Engineer: The target is a ParB/Sulfiredoxin domain-containing protein: MSITSAAVDLITLINGLKVPVGSLGMTRQSMPQIDDDKLDRFIDELAERQIDMSEETVNVSELRLMQAEINKHKIWALMRVLRSKKGLRPIIITRDDYVLDGSHRMVAKLNKGPRTKIKVIRINMNALALVRMINSDRHSFGVRYRSYSGKELDGEG

The starting binder is a nanobody: QVQLVESGGGVVQTGDSLMLSCTVSGHTSSIIAVGWFRQTPRKQREFVAAIRWSGGTTIYGNSVKGRFTVSRDNAKNMVYLRMNSLKPEDTAVYFCAVRSNGPGFFSSAYEYDYWGQGTQVTVSS

Backbone model:
Amino acid sequence: MSITSAAVDLITLINGLKVPVGSLGMTRQSMPQIDDDKLDRFIDELAERQIDMSEETVNVSELRLMQAEINKHKIWALMRVLRSKKGLRPIIITRDDYVLDGSHRMVAKLNKGPRTKIKVIRINMNALALVRMINSDRHSFGVRYRSYSGKELDGEG
Amino acid sequence: QVQLVESGGGVVQTGDSLMLSCTVSGHTSSIIAVGWFRQTPRKQREFVAAIRWSGGTTIYGNSVKGRFTVSRDNAKNMVYLRMNSLKPEDTAVYFCAVRSNGPGFFSSAYEYDYWGQGTQVTVSS
């Protein structure tokens, strides 16, 4: 089986993608998922609990990951399409700069340049406390979690 | 379709208060948020404040936080912007706008689908 020069170039490019260091080590199954039609409900629930939120522009290099693992091939694919309508959804971060929602989109933005700035929603609560609160009342927040089907979870964000 | 009409603009002195109103009519069942933006001739449109249609959560621009208050009267389908401690820098045409589509930033003008005609606020020194 031979690898073409173009395939070797793509593998090298993907392997050179930057991924932030120092995750919280959370598994994909433990990460709350906020569907597009549930984002407003999620925001309203935070407001009901008197948790402040702000809309801010941040240096993407300051952001950190909750999840232990990032799929570089998915990041490469996202970099090719993020100039489309799919890039409209806000990335949501915690008080301590961890990405709650939009990890692969954040890493894709990081790879556009070392000083890339992005607009985000910041929740004024530290990441671990926030996730524990959401997990204690999943229905009120309107979040879901990836099910385990007996297959390796497909590695998608 | 949603229609928006601003009112309450005028000329005031530095330190004065003024309240703007936005009457929202038409198909209001899909409204996510109402926002206030302002425009001067040489600057891009600036976010002032927004209020979620249900739930009532408010968000403010940094330049007005602590001085301006946005509120909603559900019975009248009206949104208000109370502007206190006005400064010459607050001089602008003020627009209300409606966001009726999917997830997005409250402070980003491009997320808003329907816009009023604007009302002028002028703050004299």

Where do they meet?

Analyst: Binder R52 and T57 in CDR2 face a target helix bearing D40, D44 and A47. In CDR3, F105 rests against target E55, P90, K119, V120 and I121, mostly strand residues. Numbering is sequential along each chain. Structures and binding changes alike are computed, not measured in a lab.

Engineer: Call the best design so far the reference. Is the binder worse after I59->N and F105->L?

Analyst: Yes, it is predicted to bind far worse. Binder I59 only grazes target E55, while F105 packs broadly. Losing the ring may be the cost, but the mutant has no reliable pose to inspect.

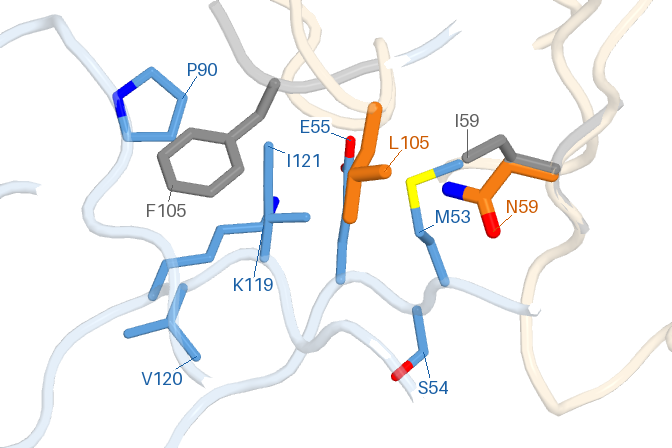
I59->N and F105->L laid onto the reference pose near target E55 and P90, with old side chains gray, new ones orange and target residues blue. Throughout, dashed lines are the polar contacts of just the one model drawn; the text goes by what most predictions agree on, which may be fewer bonds.

Engineer: Do binder mutations S54->K and F105->Y make the association less stable?

Analyst: Yes, modelled stability falls. Binder S54 skims target D44 in the reference. The mutant's placement is uncertain, so contacts cannot say which mutation is responsible.

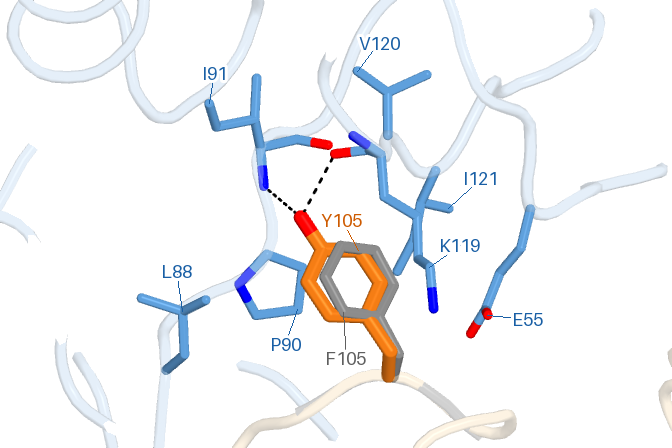
F105->Y among target E55, P90, I91 and K119.

Engineer: Would R52->E and E111->D disrupt binding?

Analyst: Yes, predicted binding weakens, with no dependable pose. Binder E111 hardly meets target L88, but R52 forms salt bridges with target D40 and D44. Glutamate there would probably be repelled.

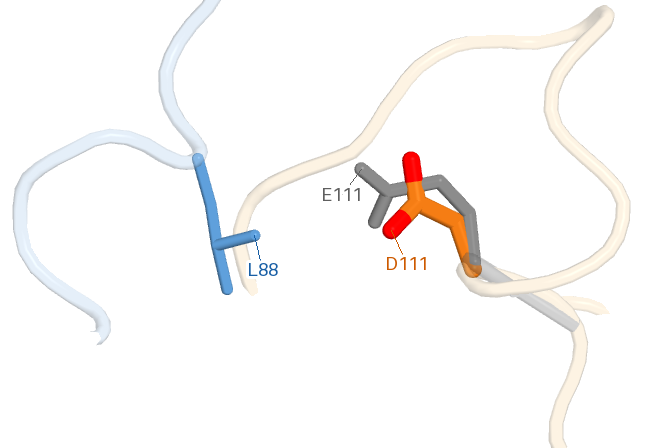
E111->D laid onto the reference pose beside target L88.

Engineer: What's the verdict on G104->F and F105->Y?

Analyst: Unfavourable, with much weaker predicted binding. Binder G104 brushes target L88 and P90. A ring replacing glycine might distort CDR3, though the paired mutations and uncertain pose leave that open.

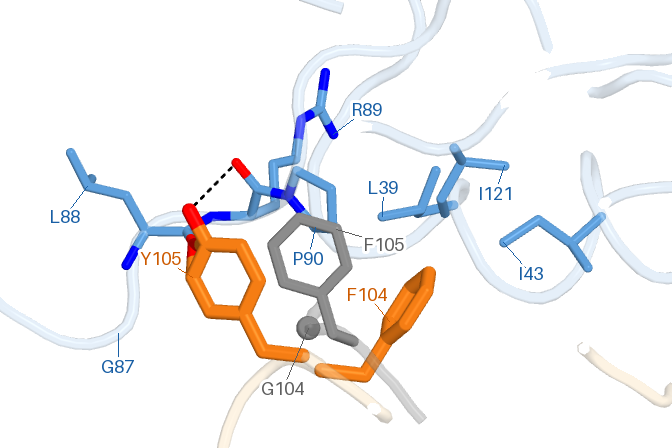
G104->F and F105->Y near target L88, R89 and P90.

Engineer: What would you anticipate from F105->Y and F106->L?

Analyst: An improvement in predicted binding, so this becomes the reference. Binder Y105 retains the ring's packing and adds hydrogen bonds to the backbone of target I91 and K119. Binder L106 keeps its backbone bond to target E55 but stops packing there. Elsewhere, binder Y110 and E111 reach target K86, while R52 loses its bridge to target D44. The new hydroxyl plausibly helps, which would implicate its partners in the earlier tyrosine mutants, but no mutant isolates it.

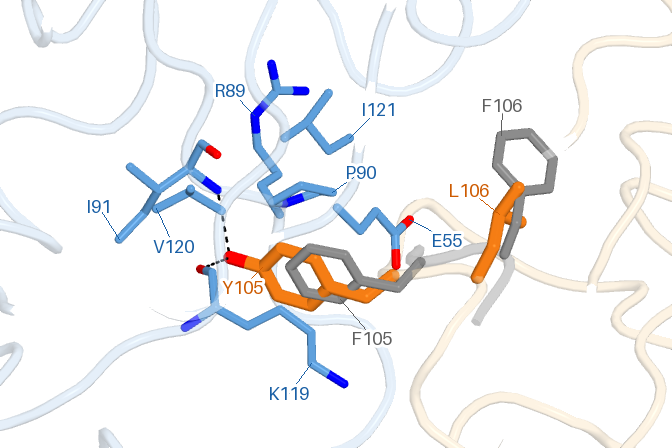
F105->Y and F106->L with target E55, I91 and K119.

Engineer: Evaluate the effect of P103->R on affinity.

Analyst: Computed affinity decreases. Binder P103 lies against target D36 and R89, and arginine trades that for a hydrogen bond to the D36 backbone. Proline's packing or rigidity seems to be worth more.

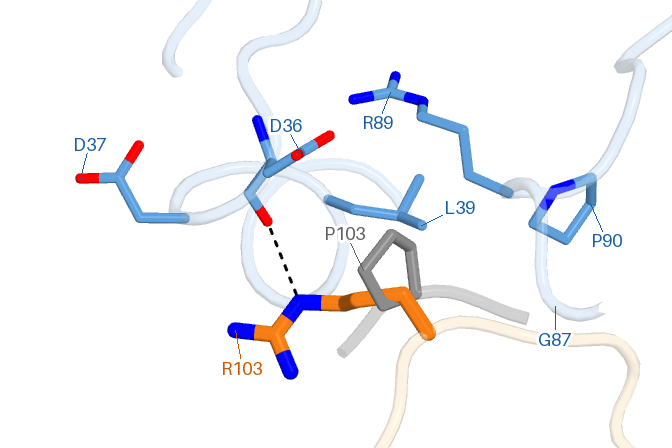
P103->R near target D36, D37 and R89.

Engineer: Is the binder worse after Y105->S?

Analyst: Yes, far worse in the prediction, with no convincing pose. Serine has a hydroxyl too, but presumably cannot reach the backbone of target I91 and K119 or replace the ring's packing.

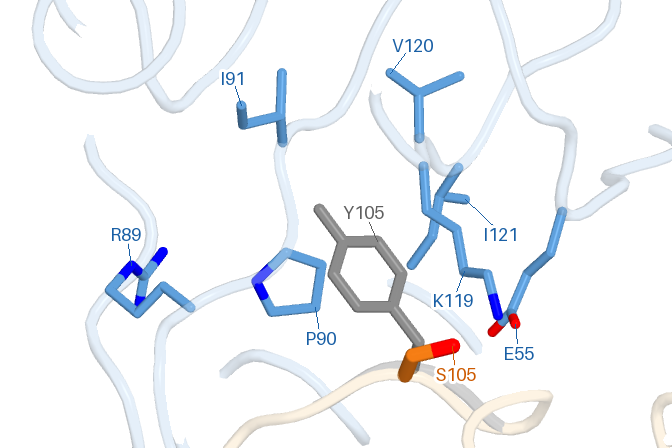
Y105->S laid onto the reference pose among target P90, I91 and K119.

Engineer: Do G56->A and L106->Y make the association less stable?

Analyst: No, it is predicted to be more stable, and both join the reference. Binder G56 has no lasting contact, whereas A56 nestles against target A47 and E48 and hydrogen-bonds through its backbone to target D44. Binder Y106 restores packing against target E55, and R52 regains its bridge to target D44. Either mutation could account for the gain.

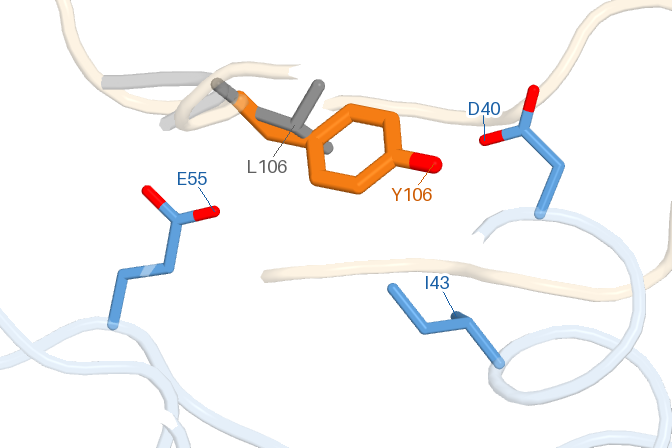
L106->Y with target D40, I43 and E55.

Engineer: Would G104->W and Y106->K disrupt binding?

Analyst: Yes, modelled binding is severely disrupted. The pose shifts, with binder W104 settling on target D40 and I43. Binder K106 lacks the contacts with target E55, and binder Y105 and A56 lose their hydrogen bonds. The new packing apparently cannot repay those losses.

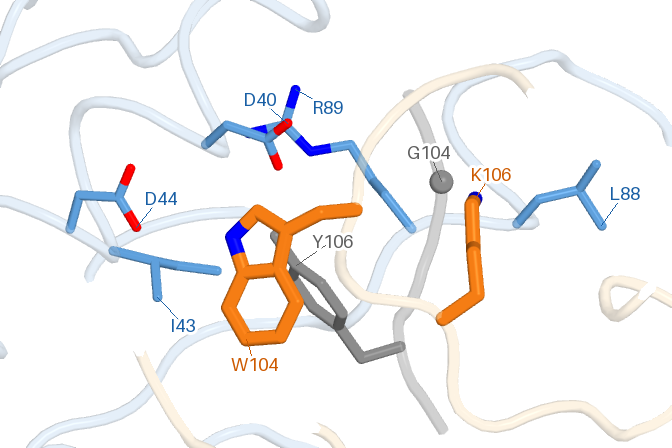
G104->W and Y106->K near target D40, I43 and L88, with the old binder laid onto the new pose.

Engineer: What's the verdict on S108->N and E111->R?

Analyst: Unfavourable, with weaker binding expected. Binder N108 still hydrogen-bonds to target K119, but R111 loses glutamate's faint contact with target K86 and G87. Binder Y110 also leaves target K85 and K86, although framework contacts appear elsewhere. A positive charge may be unwelcome beside that lysine-rich loop.

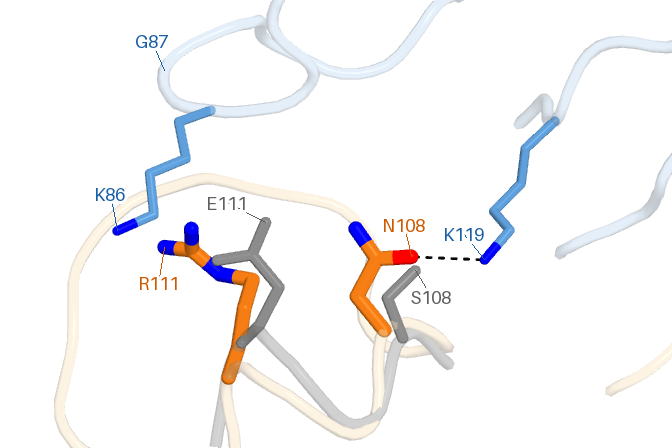
S108->N and E111->R with target K86, G87 and K119.

Engineer: What would you anticipate from G104->S and Y105->M?

Analyst: A steep decline in predicted binding, without a trustworthy pose. Methionine has neither the flat ring nor the hydroxyl that binder Y105 offers the target. That is a likely cause, though serine may contribute.

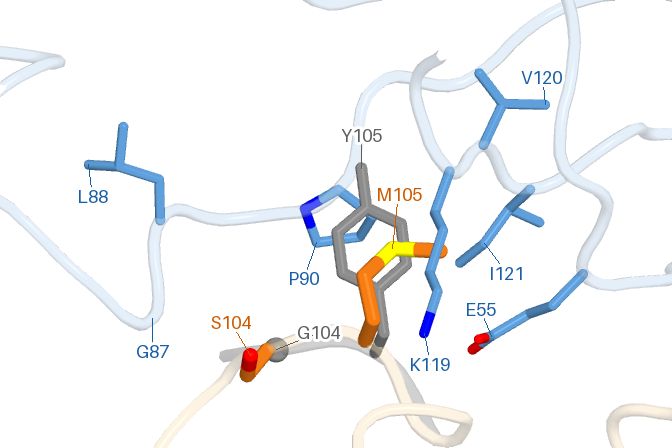
G104->S and Y105->M near target L88, P90 and K119.

Engineer: Evaluate the effect of G102->S on affinity.

Analyst: Predicted affinity increases, and the mutant becomes the reference. Where glycine makes no consistent contact, binder S102 hydrogen-bonds to target D40. This lone mutation earns the credit, probably because a small hydroxyl donor suits the carboxylate.

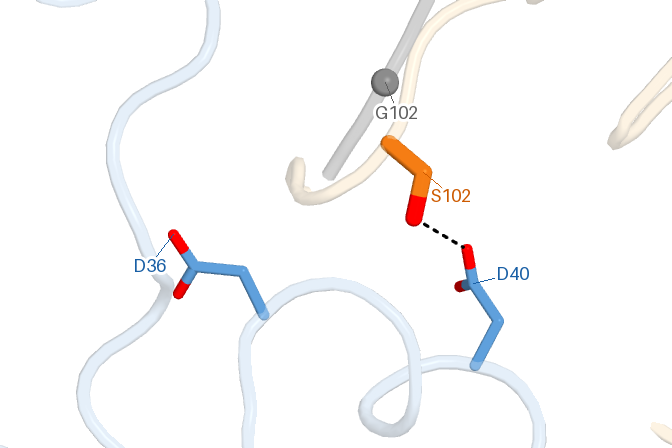
G102->S beside target D36 and D40.

Engineer: Is the binder worse after G104->D and S107->D?

Analyst: Yes, it is expected to bind far worse, and its placement is unclear. Binder S107 hydrogen-bonds to target E55 and K119. Aspartate removes the donor and would put negative charge beside E55, though its effect is not separated from that of G104->D.

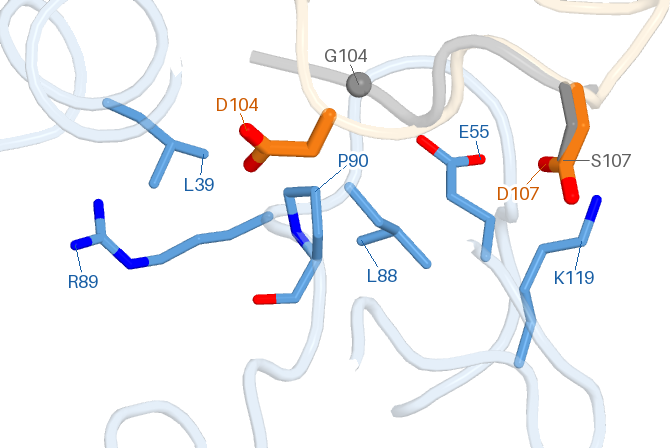
G104->D and S107->D laid onto the reference pose near target E55, L88 and K119.

Engineer: Do R99->H and S107->T make the association less stable?

Analyst: Yes, computed stability drops sharply, leaving no reliable pose. Shorter, mostly neutral histidine probably loses binder R99's salt bridge to target D40, and threonine's extra methyl might crowd target E55.

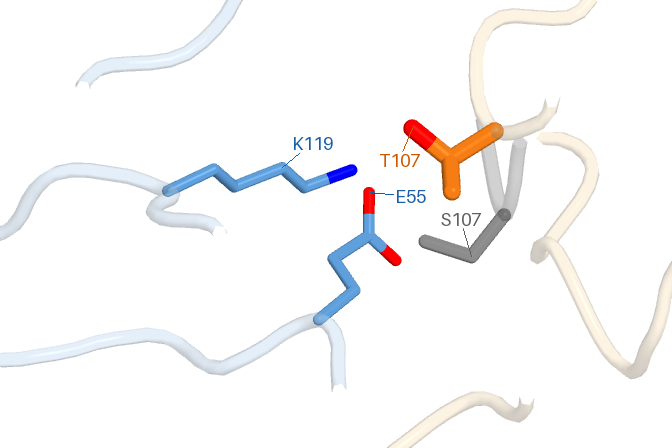
S107->T with target E55 and K119.

Engineer: Would A56->P and G104->K disrupt binding?

Analyst: No, predicted binding looks undisturbed, and the reference stays. Binder P56 lies against target D44, A47 and E48 but lacks alanine's backbone hydrogen bond, while K104 leans on target L88. Binder R52 replaces R99 in bridging to target D40. Gains and losses may cancel, and glycine at 104 is evidently not essential.

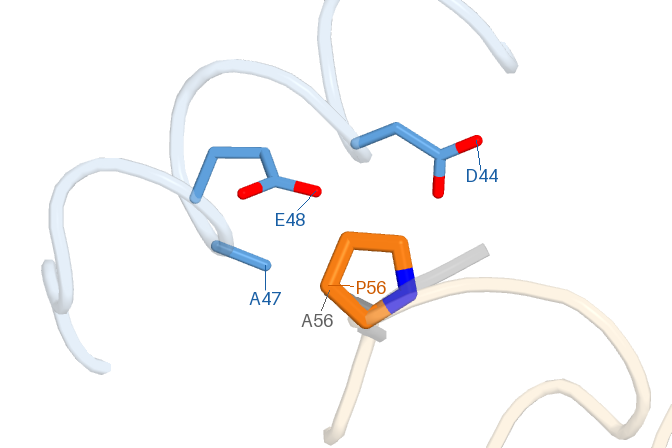
A56->P beside target D44, A47 and E48.

Engineer: What's the verdict on S107->Y and E111->S?

Analyst: Unfavourable, as modelled binding weakens. Binder Y107 packs against target E55 and I121 without serine's hydrogen bonds, and S111 gives up glutamate's hold on target K86 and G87. The pose shifts, costing binder A56 its contacts with target D44 and A47. Tyrosine may be too bulky here.

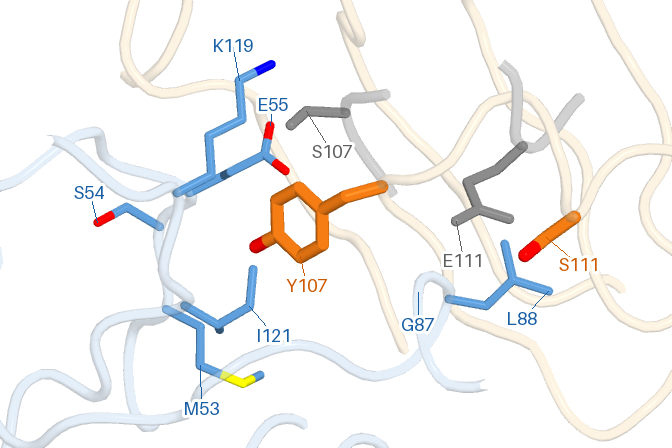
S107->Y and E111->S near target E55, G87, L88 and I121.

Engineer: What would you anticipate from A33->I and T58->K?

Analyst: Better predicted binding, so both are kept. Binder position 33 makes no steady contact before or after, and K58 only just reaches target A47 and M53, so direct contacts explain little. Nearby, binder I59 gains packing on target S54, and binder Y60 pairs backbones with target M53. Binder R52 moves its salt bridge from target D44 to D40. The benefit may be indirect.

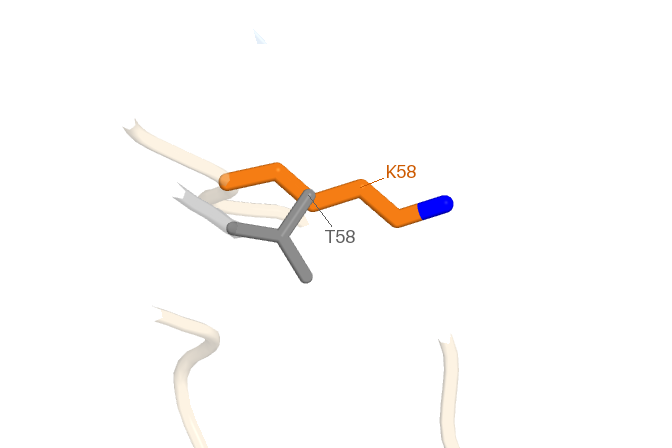
T58->K, with no target residue close enough to be drawn.

Engineer: Which design is best overall?

Analyst: The one carrying A33->I, G56->A, T58->K, G102->S, F105->Y and, by way of leucine, F106->Y. Its interface is confidently modelled, and it is predicted to bind far better than the start: QVQLVESGGGVVQTGDSLMLSCTVSGHTSSIIIVGWFRQTPRKQREFVAAIRWSGATKIYGNSVKGRFTVSRDNAKNMVYLRMNSLKPEDTAVYFCAVRSNSPGYYSSAYEYDYWGQGTQVTVSS

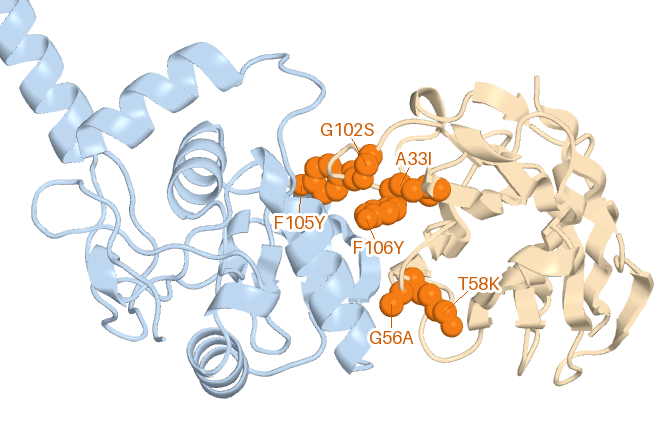
The final complex, with the target pale blue, the binder pale orange and side chains that differ from the start as orange spheres.

Engineer: What does this target want from a binder?

Analyst: The predictions favour tyrosine at binder 105, packing around target P90 and I121 while bonding to the backbone of target I91 and K119. They favour small hydroxyls at binder 102, facing target D40, and 107, facing target E55 and K119. The target's acidic helix suits a positive binder R52 and a compact A56, with T57 bonding to target D44. The backbones of binder Y60, N62 and Y106 hold the target strand around E55.

They disfavour losing the ring at binder 105 or swapping P103 for arginine. Less certainly, because those mutations come in pairs, they argue against an acid at binder 52, a positive charge at 111, and replacing S107 with anything larger or acidic.